# An antibody Fv against an acidic site on a bacterial VOC domain

One aspartate, set in a threonine-rich surface loop, presented its negative charge to an antibody that met it with an aspartate of its own. It belonged to our target, a bacterial VOC domain-containing protein.

The target sequence: MPVVGIGGVFFRARDPKALLQWYQSHLGIMTTDDYQWRQAAGPTVFMPFSETTDYFPADKPWMMNFRVTELDALLASLRAAGIDVTTDAAWDTPETGRFARIIDPEGNPVELWEPPAA

The starting Fv: VH: QVQLTESGPGLVAPSQSLSITCTVSGFSLTQYNVHWVRQPPGKGLEWLVVITTTDKKFYNSALKSRLSISKDNSKSQVFLKMNSLQTDDTAMYYCARGDDMFYWGQGTTLTVSS VL: DIELTQSPATLSVTPGDSVSLSCRASQSVFFDLHWYQQKSHESPRLLIKYIFLRISGIPSRFSGSGSGTDFTLSINSVETEDFGMYFCQQDDSYPLTFGGGTKLEIK

Modelled complex:
């Protein structure tokens, strides 16, 4: 199968350098000089939603979801940094794990996902 | 804290119109779709209508000619109207948040009786 | 419209029994089949979404299975708090529809 994974995510920013630093500082996304990020192995969800979905804002064609370990520790760190964290009982299942949402400095929704333990 | 609260007239005569309001808190109507569902006494659940975050509307096929829905995002209110009421429209009326319908109001009872 | 047929209409059991509640769709609803519980004088409560994804906080004795047109809600070792109504619901296509319900009652 020639397609073996997602090779990159490209998105527009008003201030790309400041936004990248924010992701590095708060989510630990550490890129090389050529913007490569070596992520841990694990599942990636590829799921189109109906255009009427309310799972994420209607004016956003995509929502980034990051796989996380130790979600509670990350949320505590984000809250200590003054970042509003949203959780919802409707999102979590034993089969799919736990979820939280934040908004980056440019208004992009970001979902944080802790999969169930193996 | 997510809450939905239905309010309506309680008792209405046949052939008149129903108007009920769902007042929401803890979320914005620009973020979540809102559904209406009714339940006649001792019977099952019947889905009525959804209004989406972008004001698209989808209706129960059998009731479409009698239903209308609107909302006021700034007041956090969703309005359901049903015309030409009959006694079999007697039911508990619920609003629910989101397409997963996880959060429900406590419901408001409508009795259609002369 | 997609019709959901639940059976049996009533299920009388003793606490500790294991039960299966059936929901059959008039056409395929793919994975868009969900289960709700409703106790007396309460609003419906979502138990399971997308056939088998149990909502956090719902006891593990509840599970869902099935595919396409035939779906099952299973309760392993029924507890007294489980008595009430159970509804399946599809959102594969508009209009959304519910099944007629199964009443789980004490024998």
């Amino acid at each position: 199968m020639p397609v073996v994974g997602i090779g990159g995510v490209f998105f527009r920013a008003r201030d790309p350098k400041a936004l990248l630093q924010w992701y590095q500082s708060h989510l630990g996304i550490m890129t090389t000089d050529d913007y490569q990020w070596r992520q841990a192995a694990g599942p990636t969800v590829f799921m189109p939603f109906s255009e009427t979905t309310d799972y994420f804002p209607a004016d956003k064609p995509w929502m980034m979801n990051f796989r996380v370990t130790e979600l509670d520790a990350l949320l505590a760190s984000l809250r200590a940094a003054g970042i509003d964290v949203t959780t919802d009982a409707a999102w979590d299942t034993p089969e799919t794990g736990r979820f939280a949402r934040i908004i980056d400095p440019e208004g992009n929704p970001v979902e944080l996902w802790e999969p169930p333990a193996a | 804290q997510v809450q939905l609260t239905e309010s309506g007239p309680g008792l209405v005569a046949p052939s008149q119109s129903l108007s009920i309001t769902c007042t929401v808190s803890g979320f914005s109507l620009t973020q979540y779709n809102v559904h209406w569902v009714r339940q006649p006494p001792g019977k099952g659940l019947e889905w009525l209508v959804v209004i989406t975050t972008t004001d698209k509307k989808f209706y129960n096929s059998a009731l479409k000619s009698r239903l209308s829905i609107s909302k006021d995002n700034s007041k956090s209110q969703v309005f359901l109207k049903m015309n030409s009421l009959q006694t079999d429209d007697t039911a508990m009326y619920y609003c629910a948040r989101g397409d997963d319908m996880f959060y429900w109001g406590q419901g408001t009872t409508l009795t259609v009786s002369s | 419209d997609i019709e959901l047929t639940q059976s049996p209409a009533t299920l009388s059991v003793t606490p500790g029994d294991s039960v299966s509640l059936s929901c059959r769709a008039s056409q395929s609803v793919f994975f868009d089949l969900h289960w709700y519980q409703q106790k007396s004088h309460e609003s419906p409560r979502l138990l399971i979404k997308y056939i088998f994804l149990r909502i956090s906080g719902i006891p593990s004795r509840f599970s869902g299975s099935g595919s396409g047109t035939d779906f099952t809600l299973s309760i392993n070792s029924v507890e007294t708090e489980d008595f009430g109504m159970y509804f399946c619901q599809q959102d594969d296509s508009y209009p959304l529809t519910f099944g007629g319900g199964t009443k789980l009652e004490i024998k």

Every structure and binding outcome here was a computational estimate, and none was measured. Binder residues are marked HC or LC, for heavy or light chain, and numbered sequentially along each chain; unmarked residues are the target's.

The site had two acidic stretches: the loop around Thr52 and Asp54, and a segment from Asp88 through a short helix to Glu95 and Thr96. Each candidate was compared with the baseline, the best design so far.

## CDR-H3 and its surroundings

We began with HC F102L, replacing a phenylalanine that lay against Ala89 and Ala90 in the helix. Here's what it did: it sharply lowered predicted affinity. No reliable pose emerged. A flat ring may have covered those small methyl groups better than a branched leucine could.

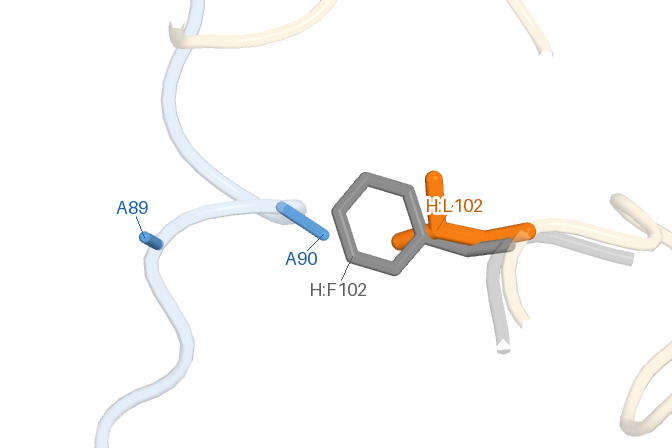
HC F102L beside Ala89 and Ala90, with the old side chain gray, the new one orange and target residues blue. The close-ups each come from a single predicted structure, whose polar contacts are dashed; a bond that most other predictions lack is treated as absent in the text.

Next came HC D99T, LC K49S and LC Y94H together. HC Asp99 had hydrogen-bonded through its backbone to Asp54, despite their like charges. Framework LC Lys49 had bonded to the Ala90 backbone, and LC Tyr94 had grazed Thr52. The mutant was expected to bind far less avidly than the baseline. Its placement was uncertain, and any relief of charge repulsion could not be separated from the effects of shortening the lysine and replacing the tyrosine.

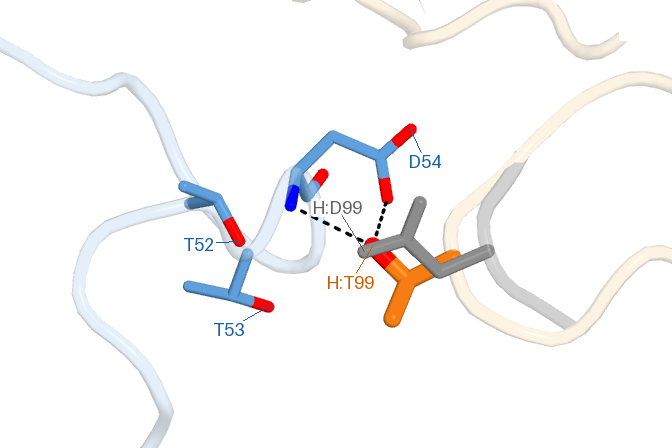
HC D99T near Thr52, Thr53 and Asp54.

HC Y103K replaced a tyrosine that both hydrogen-bonded to Asp88 and rested against it. With lysine in place, the binder was predicted to bind much worse, and it found no dependable pose. Opposite charge was apparently no substitute for a ring holding a hydroxyl in position.

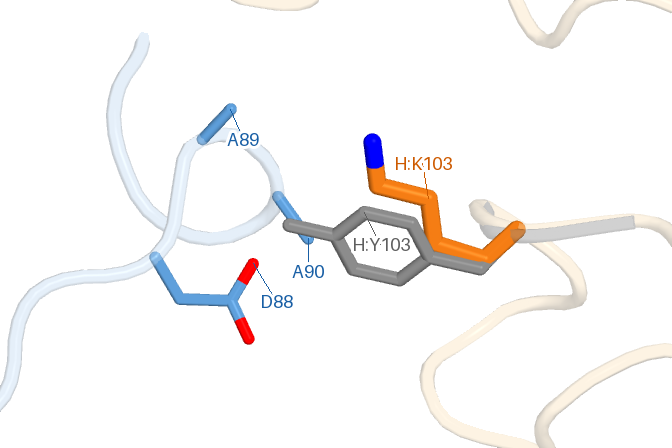
HC Y103K, overlaid on the earlier pose, with Asp88, Ala89 and Ala90.

## The flanks at Thr52 and Glu95

HC F58W and LC L53F enlarged two side chains. HC Phe58 had leaned on Thr52, while LC Leu53 had nestled against Thr93, Glu95 and Thr96. The computed effect on binding was strongly unfavorable. The complex could not be placed with confidence; either larger ring might have crowded its site.

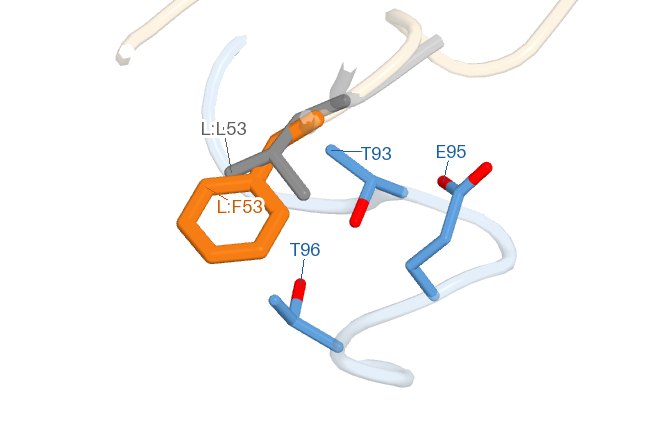
LC L53F beside Thr93, Glu95 and Thr96.

Another candidate paired HC N33Y with LC L53S. HC Asn33 had hydrogen-bonded to the Thr52 backbone and, through its own backbone, to Asp54, against which it also packed. LC Leu53 had covered the patch around Glu95. Applied to this binder, the pair yielded a much looser predicted complex, with no trustworthy pose. Tyrosine may have been too bulky for the amide's niche, or serine too small to replace leucine.

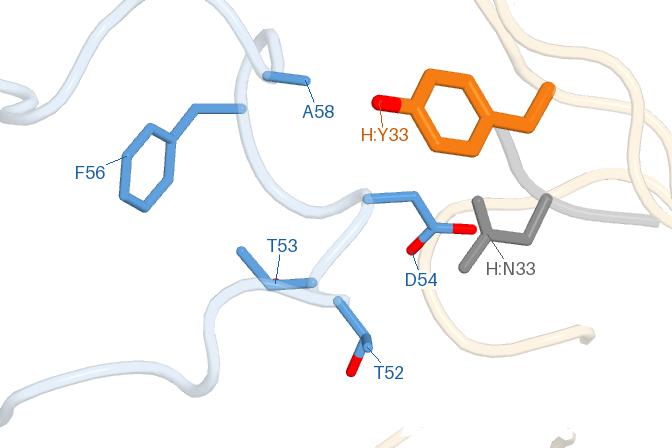
HC N33Y among Thr52, Thr53, Asp54, Phe56 and Ala58.

HC F58N, on its own, exchanged the ring on Thr52 for a small amide. The modelled complex was looser than the baseline's. HC Asn58 made no lasting contact, although the binder's own HC Thr52 now packed against the target's Thr52. That seemed a poor replacement for an aromatic face over the threonine.

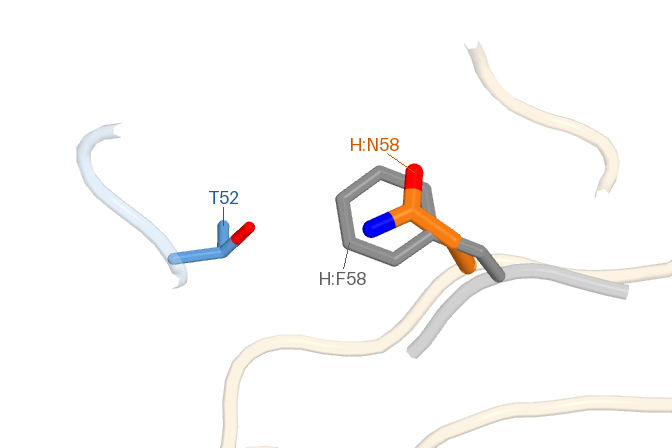
HC F58N next to the target's Thr52.

HC T53K, HC F58P and LC L53P arrived together. HC Thr53 had only brushed Asp54 and Ala58, whereas HC Phe58 and LC Leu53 had packed on the two flanks. Predicted affinity fell steeply, and no convincing pose remained. The prolines removed packing surface and could have distorted both CDRs, obscuring whatever the lysine did.

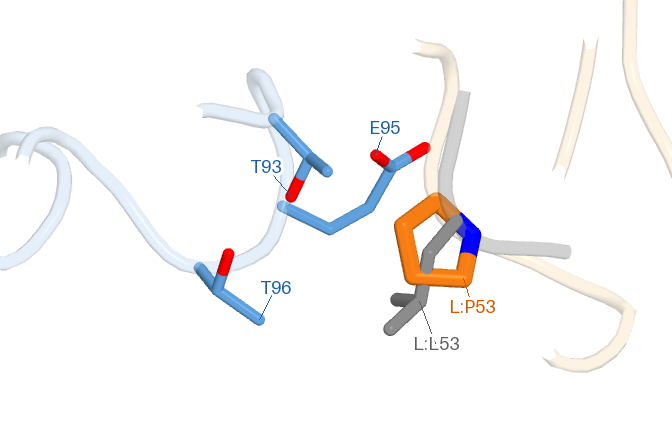
LC L53P, overlaid on the earlier pose, with Thr93, Glu95 and Thr96.

## The segment from Asp88 to Glu95

HC F102P returned to the phenylalanine over Ala89 and Ala90. This mutant was expected to bind much less avidly, and its position on the target was unresolved. Like leucine, proline lacked the broad aromatic face, and it may also have strained CDR-H3.

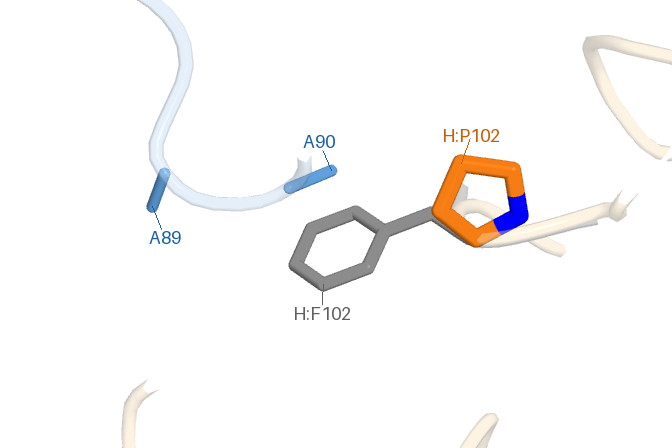
HC F102P beside Ala89 and Ala90.

HC Y103N and LC R54V changed the tyrosine bonded to Asp88 and an arginine whose backbone bonded to Glu95. With both in place, modelled binding was far worse, without a credible pose. Valine could in principle have kept a backbone bond, and the lysine result cast suspicion on losing the tyrosine, but the pair left blame unsettled.

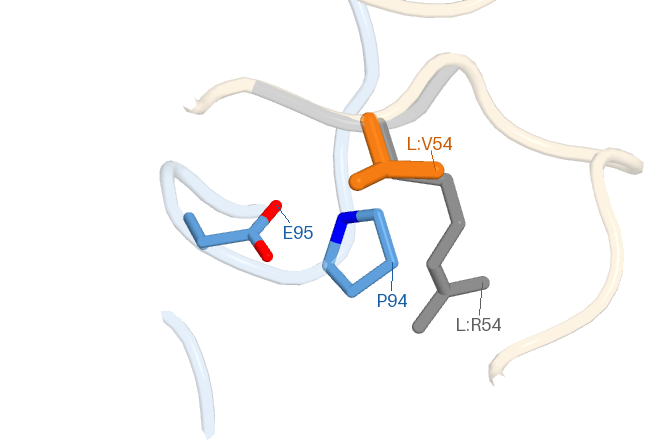
LC R54V near Pro94 and Glu95.

LC F52W enlarged a ring that had just skimmed Glu95. Its predicted effect on binding was essentially nil. The tryptophan did pack against Glu95, but extra contact at this edge apparently bought little. The starting design remained the baseline.

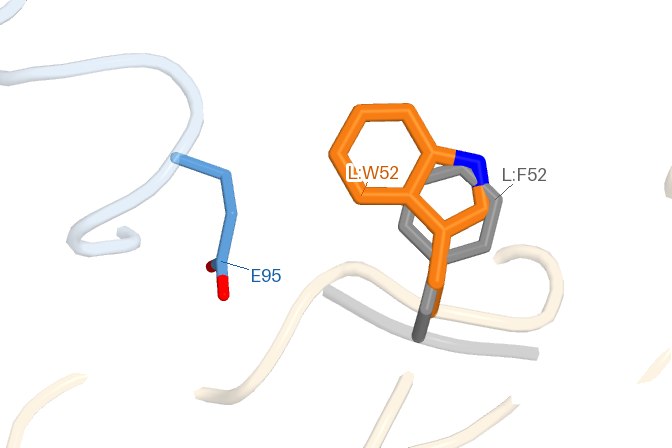
LC F52W beside Glu95.

## The heavy chain around Asp54

HC G98W put the largest side chain where a glycine had lightly touched Asp54. It yielded a far looser binder in the predictions, with no settled pose. There may have been no room for an indole, or CDR-H3 may have needed glycine's backbone freedom.

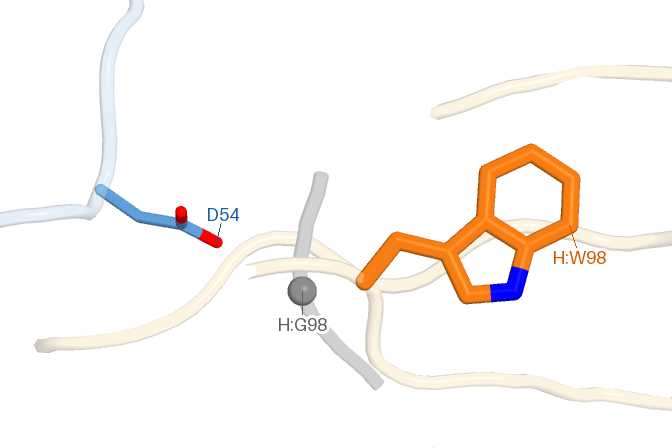
HC G98W, overlaid on the earlier pose, with Asp54.

HC N33L and HC R97N replaced the asparagine that engaged Thr52 and Asp54 and the arginine that formed a salt bridge with Asp88. The complex was predicted to be looser than the baseline's, and its geometry was uncertain. Leucine could offer no side-chain hydrogen bond and asparagine no positive charge, so either loss could have mattered.

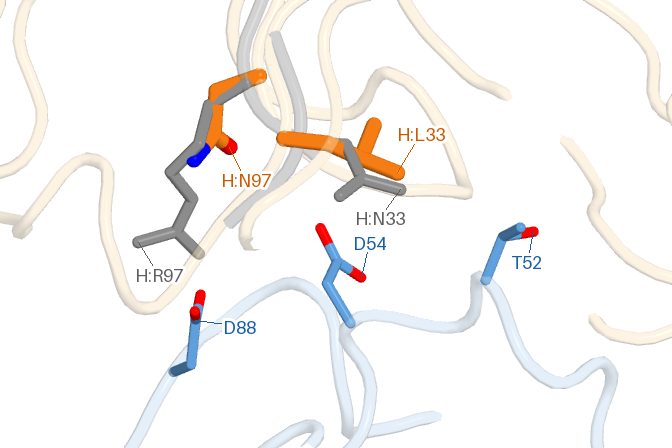
HC N33L and HC R97N with Thr52, Asp54 and Asp88.

## CDR-L2 and the heavy-chain loops

LC I55M changed an isoleucine that had made only glancing contact with Ala89, Ala90, Asp92 and Thr93. This substitution raised predicted affinity. The methionine settled onto Ala90, probably because its longer, unbranched chain could reach a methyl group that isoleucine had only approached. It was carried forward as the new baseline.

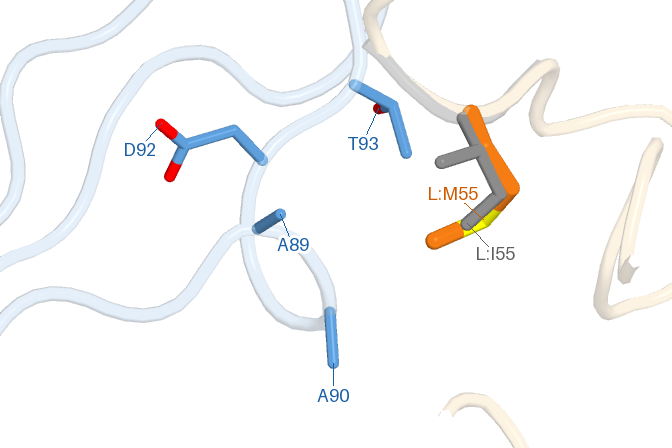
LC I55M among Ala89, Ala90, Asp92 and Thr93.

On that background came HC Y32K, HC F58Y and HC M101L. HC Tyr32 had grazed Asp54, Asp88 and Trp91, HC Phe58 had rested on Thr52, and HC Met101 had made no consistent contact. The mutant was expected to bind more avidly than the baseline.

HC Lys32 hydrogen-bonded to the Asp54 backbone and packed against that residue, as HC Asp99 now did too. HC Tyr58 kept a ring on Thr52, while HC Leu101 stayed off the target. A positive side chain beside this acidic loop was an appealing explanation, but no candidate isolated it. All three substitutions joined the baseline.

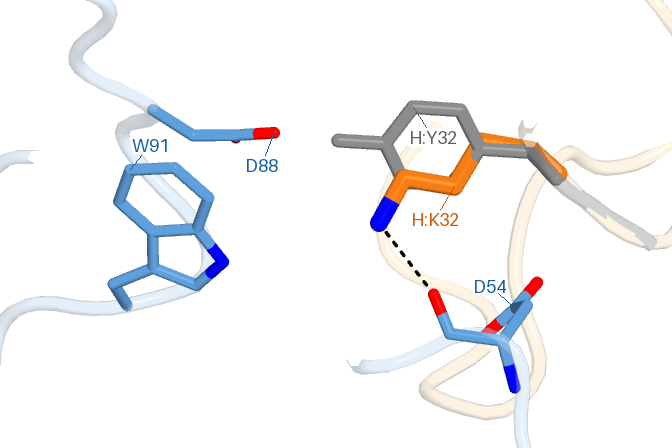
HC Y32K with Asp54, Asp88 and Trp91.

LC R54H and LC L96W followed. In this baseline, LC Arg54 had merely brushed Thr93 and Pro94, and LC Leu96 had no regular target contact. With the pair in place, the binder was predicted to bind better.

LC His54 packed against Pro94 and Glu95 and hydrogen-bonded to Glu95 through both backbone and side chain, although LC Ser56 lost its bond to the Asp92 backbone. The compact polar ring plausibly suited this loop. LC Trp96 remained out of contact, but an indirect contribution could not be excluded. Both were kept.

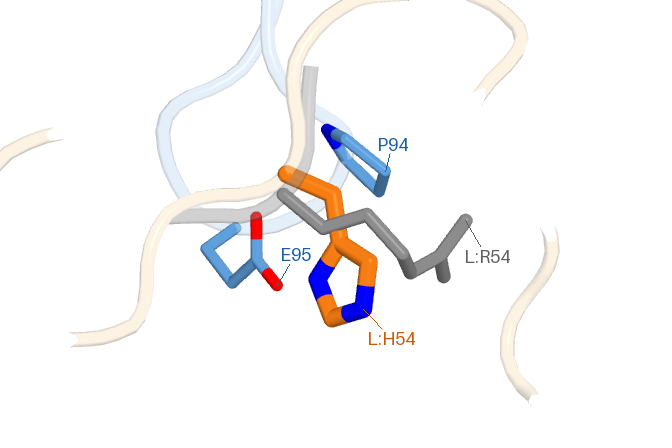
LC R54H beside Pro94 and Glu95.

## Asp88 and the contacts on either side

HC Y58F, HC R97E and HC F102M altered the ring on Thr52, the salt bridge to Asp88 and the cover over Ala89 and Ala90. Their computed effect was severely unfavorable.

HC Phe58 still packed on Thr52, but HC Glu97 lost the target and HC Met102 packed only on Ala90. HC Lys32 also lost its hydrogen bond, and HC Tyr103 its packing on Asp88. Charge repulsion and thinner coverage of the helix may have compounded each other.

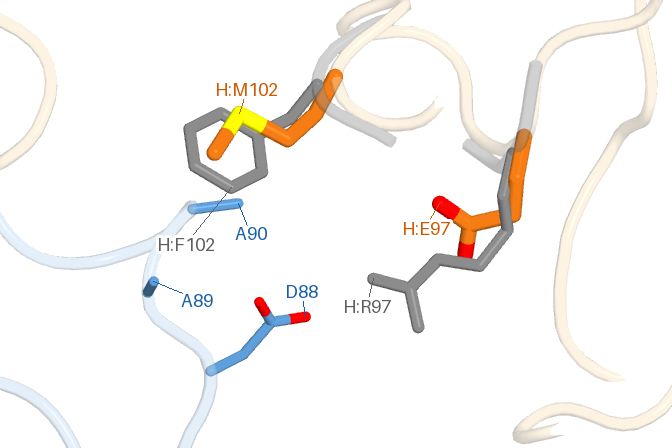
HC F102M and HC R97E with Asp88, Ala89 and Ala90.

HC Y103K was then combined with LC H54Q, replacing the tyrosine on Asp88 and the histidine on Pro94 and Glu95. The pair yielded a looser predicted binder. HC Lys103 made no stable contact, and LC Gln54 only skimmed Thr93 and Pro94, though LC Ser56 regained its bond to Asp92. The flexible side chains seemed unable to hold the places the rings had occupied.

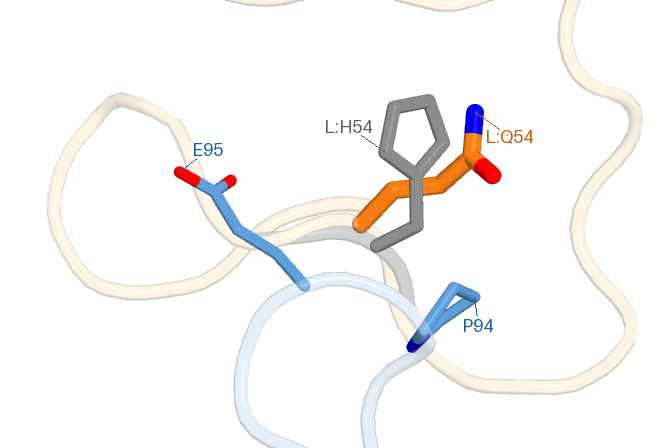
LC H54Q near Pro94 and Glu95.

HC R97E and LC Y94G changed the arginine paired with Asp88 and a tyrosine that, in this baseline, hydrogen-bonded to Thr52. The modelled complex was looser than the baseline's. Neither new residue engaged the target, and HC Lys32 again lost its bond to the Asp54 backbone. That loss accompanied both candidates bearing HC R97E, suggesting that the charge reversal disturbed more than the salt bridge.

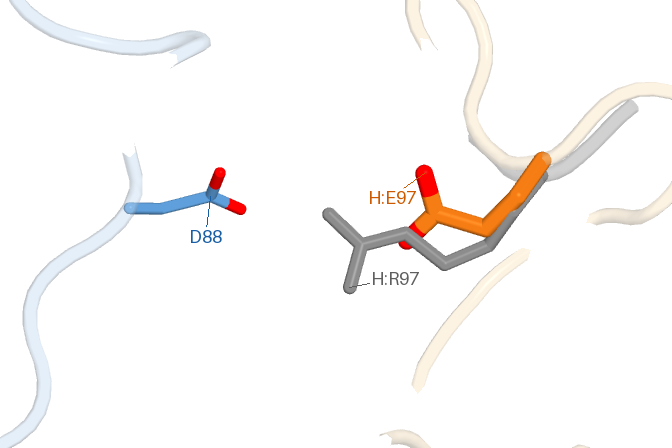
HC R97E beside Asp88.

## The interface as a whole

The best design carried HC Y32K, HC F58Y and HC M101L with LC R54H, LC I55M and LC L96W. It was predicted to bind far better than the starting Fv, through a confidently modelled interface.

Its sequence: VH: QVQLTESGPGLVAPSQSLSITCTVSGFSLTQKNVHWVRQPPGKGLEWLVVITTTDKKYYNSALKSRLSISKDNSKSQVFLKMNSLQTDDTAMYYCARGDDLFYWGQGTTLTVSS VL: DIELTQSPATLSVTPGDSVSLSCRASQSVFFDLHWYQQKSHESPRLLIKYIFLHMSGIPSRFSGSGSGTDFTLSINSVETEDFGMYFCQQDDSYPWTFGGGTKLEIK

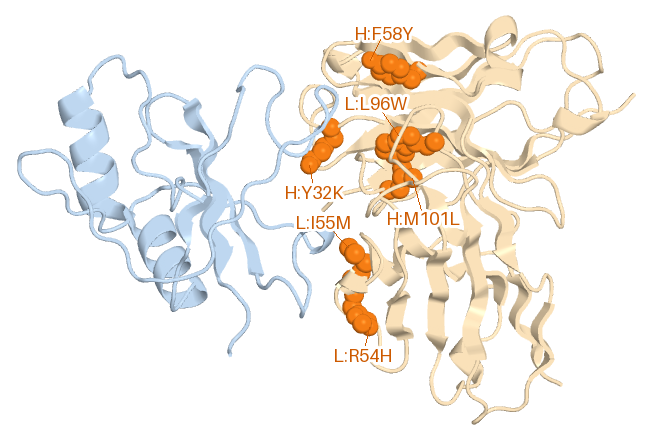
The whole final complex, with the target pale blue, the binder pale orange and side chains that differ from the start as orange spheres.

So what did this target want? At the helix, the predictions favored phenylalanine at HC 102 over Ala89 and Ala90, with methionine at LC 55 reaching Ala90 and lysine at LC 49 bonding to its backbone. At Asp88, they favored arginine at HC 97 for charge and tyrosine at HC 103 for packing and a hydrogen bond.

Around Thr52 and Asp54, the favored designs had lysine at HC 32, asparagine at HC 33, phenylalanine or tyrosine at HC 58 and tyrosine at LC 94, with HC Gly98 and HC Asp99 retained. Around Glu95, they had leucine at LC 53 and a hydrogen-bonding histidine at LC 54. Many of these preferences rested on combined substitutions and were correspondingly tentative.

The predictions argued against bulk at HC 98, negative charge facing Asp88, prolines at packing positions, and trading well-seated rings for smaller or more flexible side chains. Even on this acidic surface, they favored positive charge only where the side chain also fitted.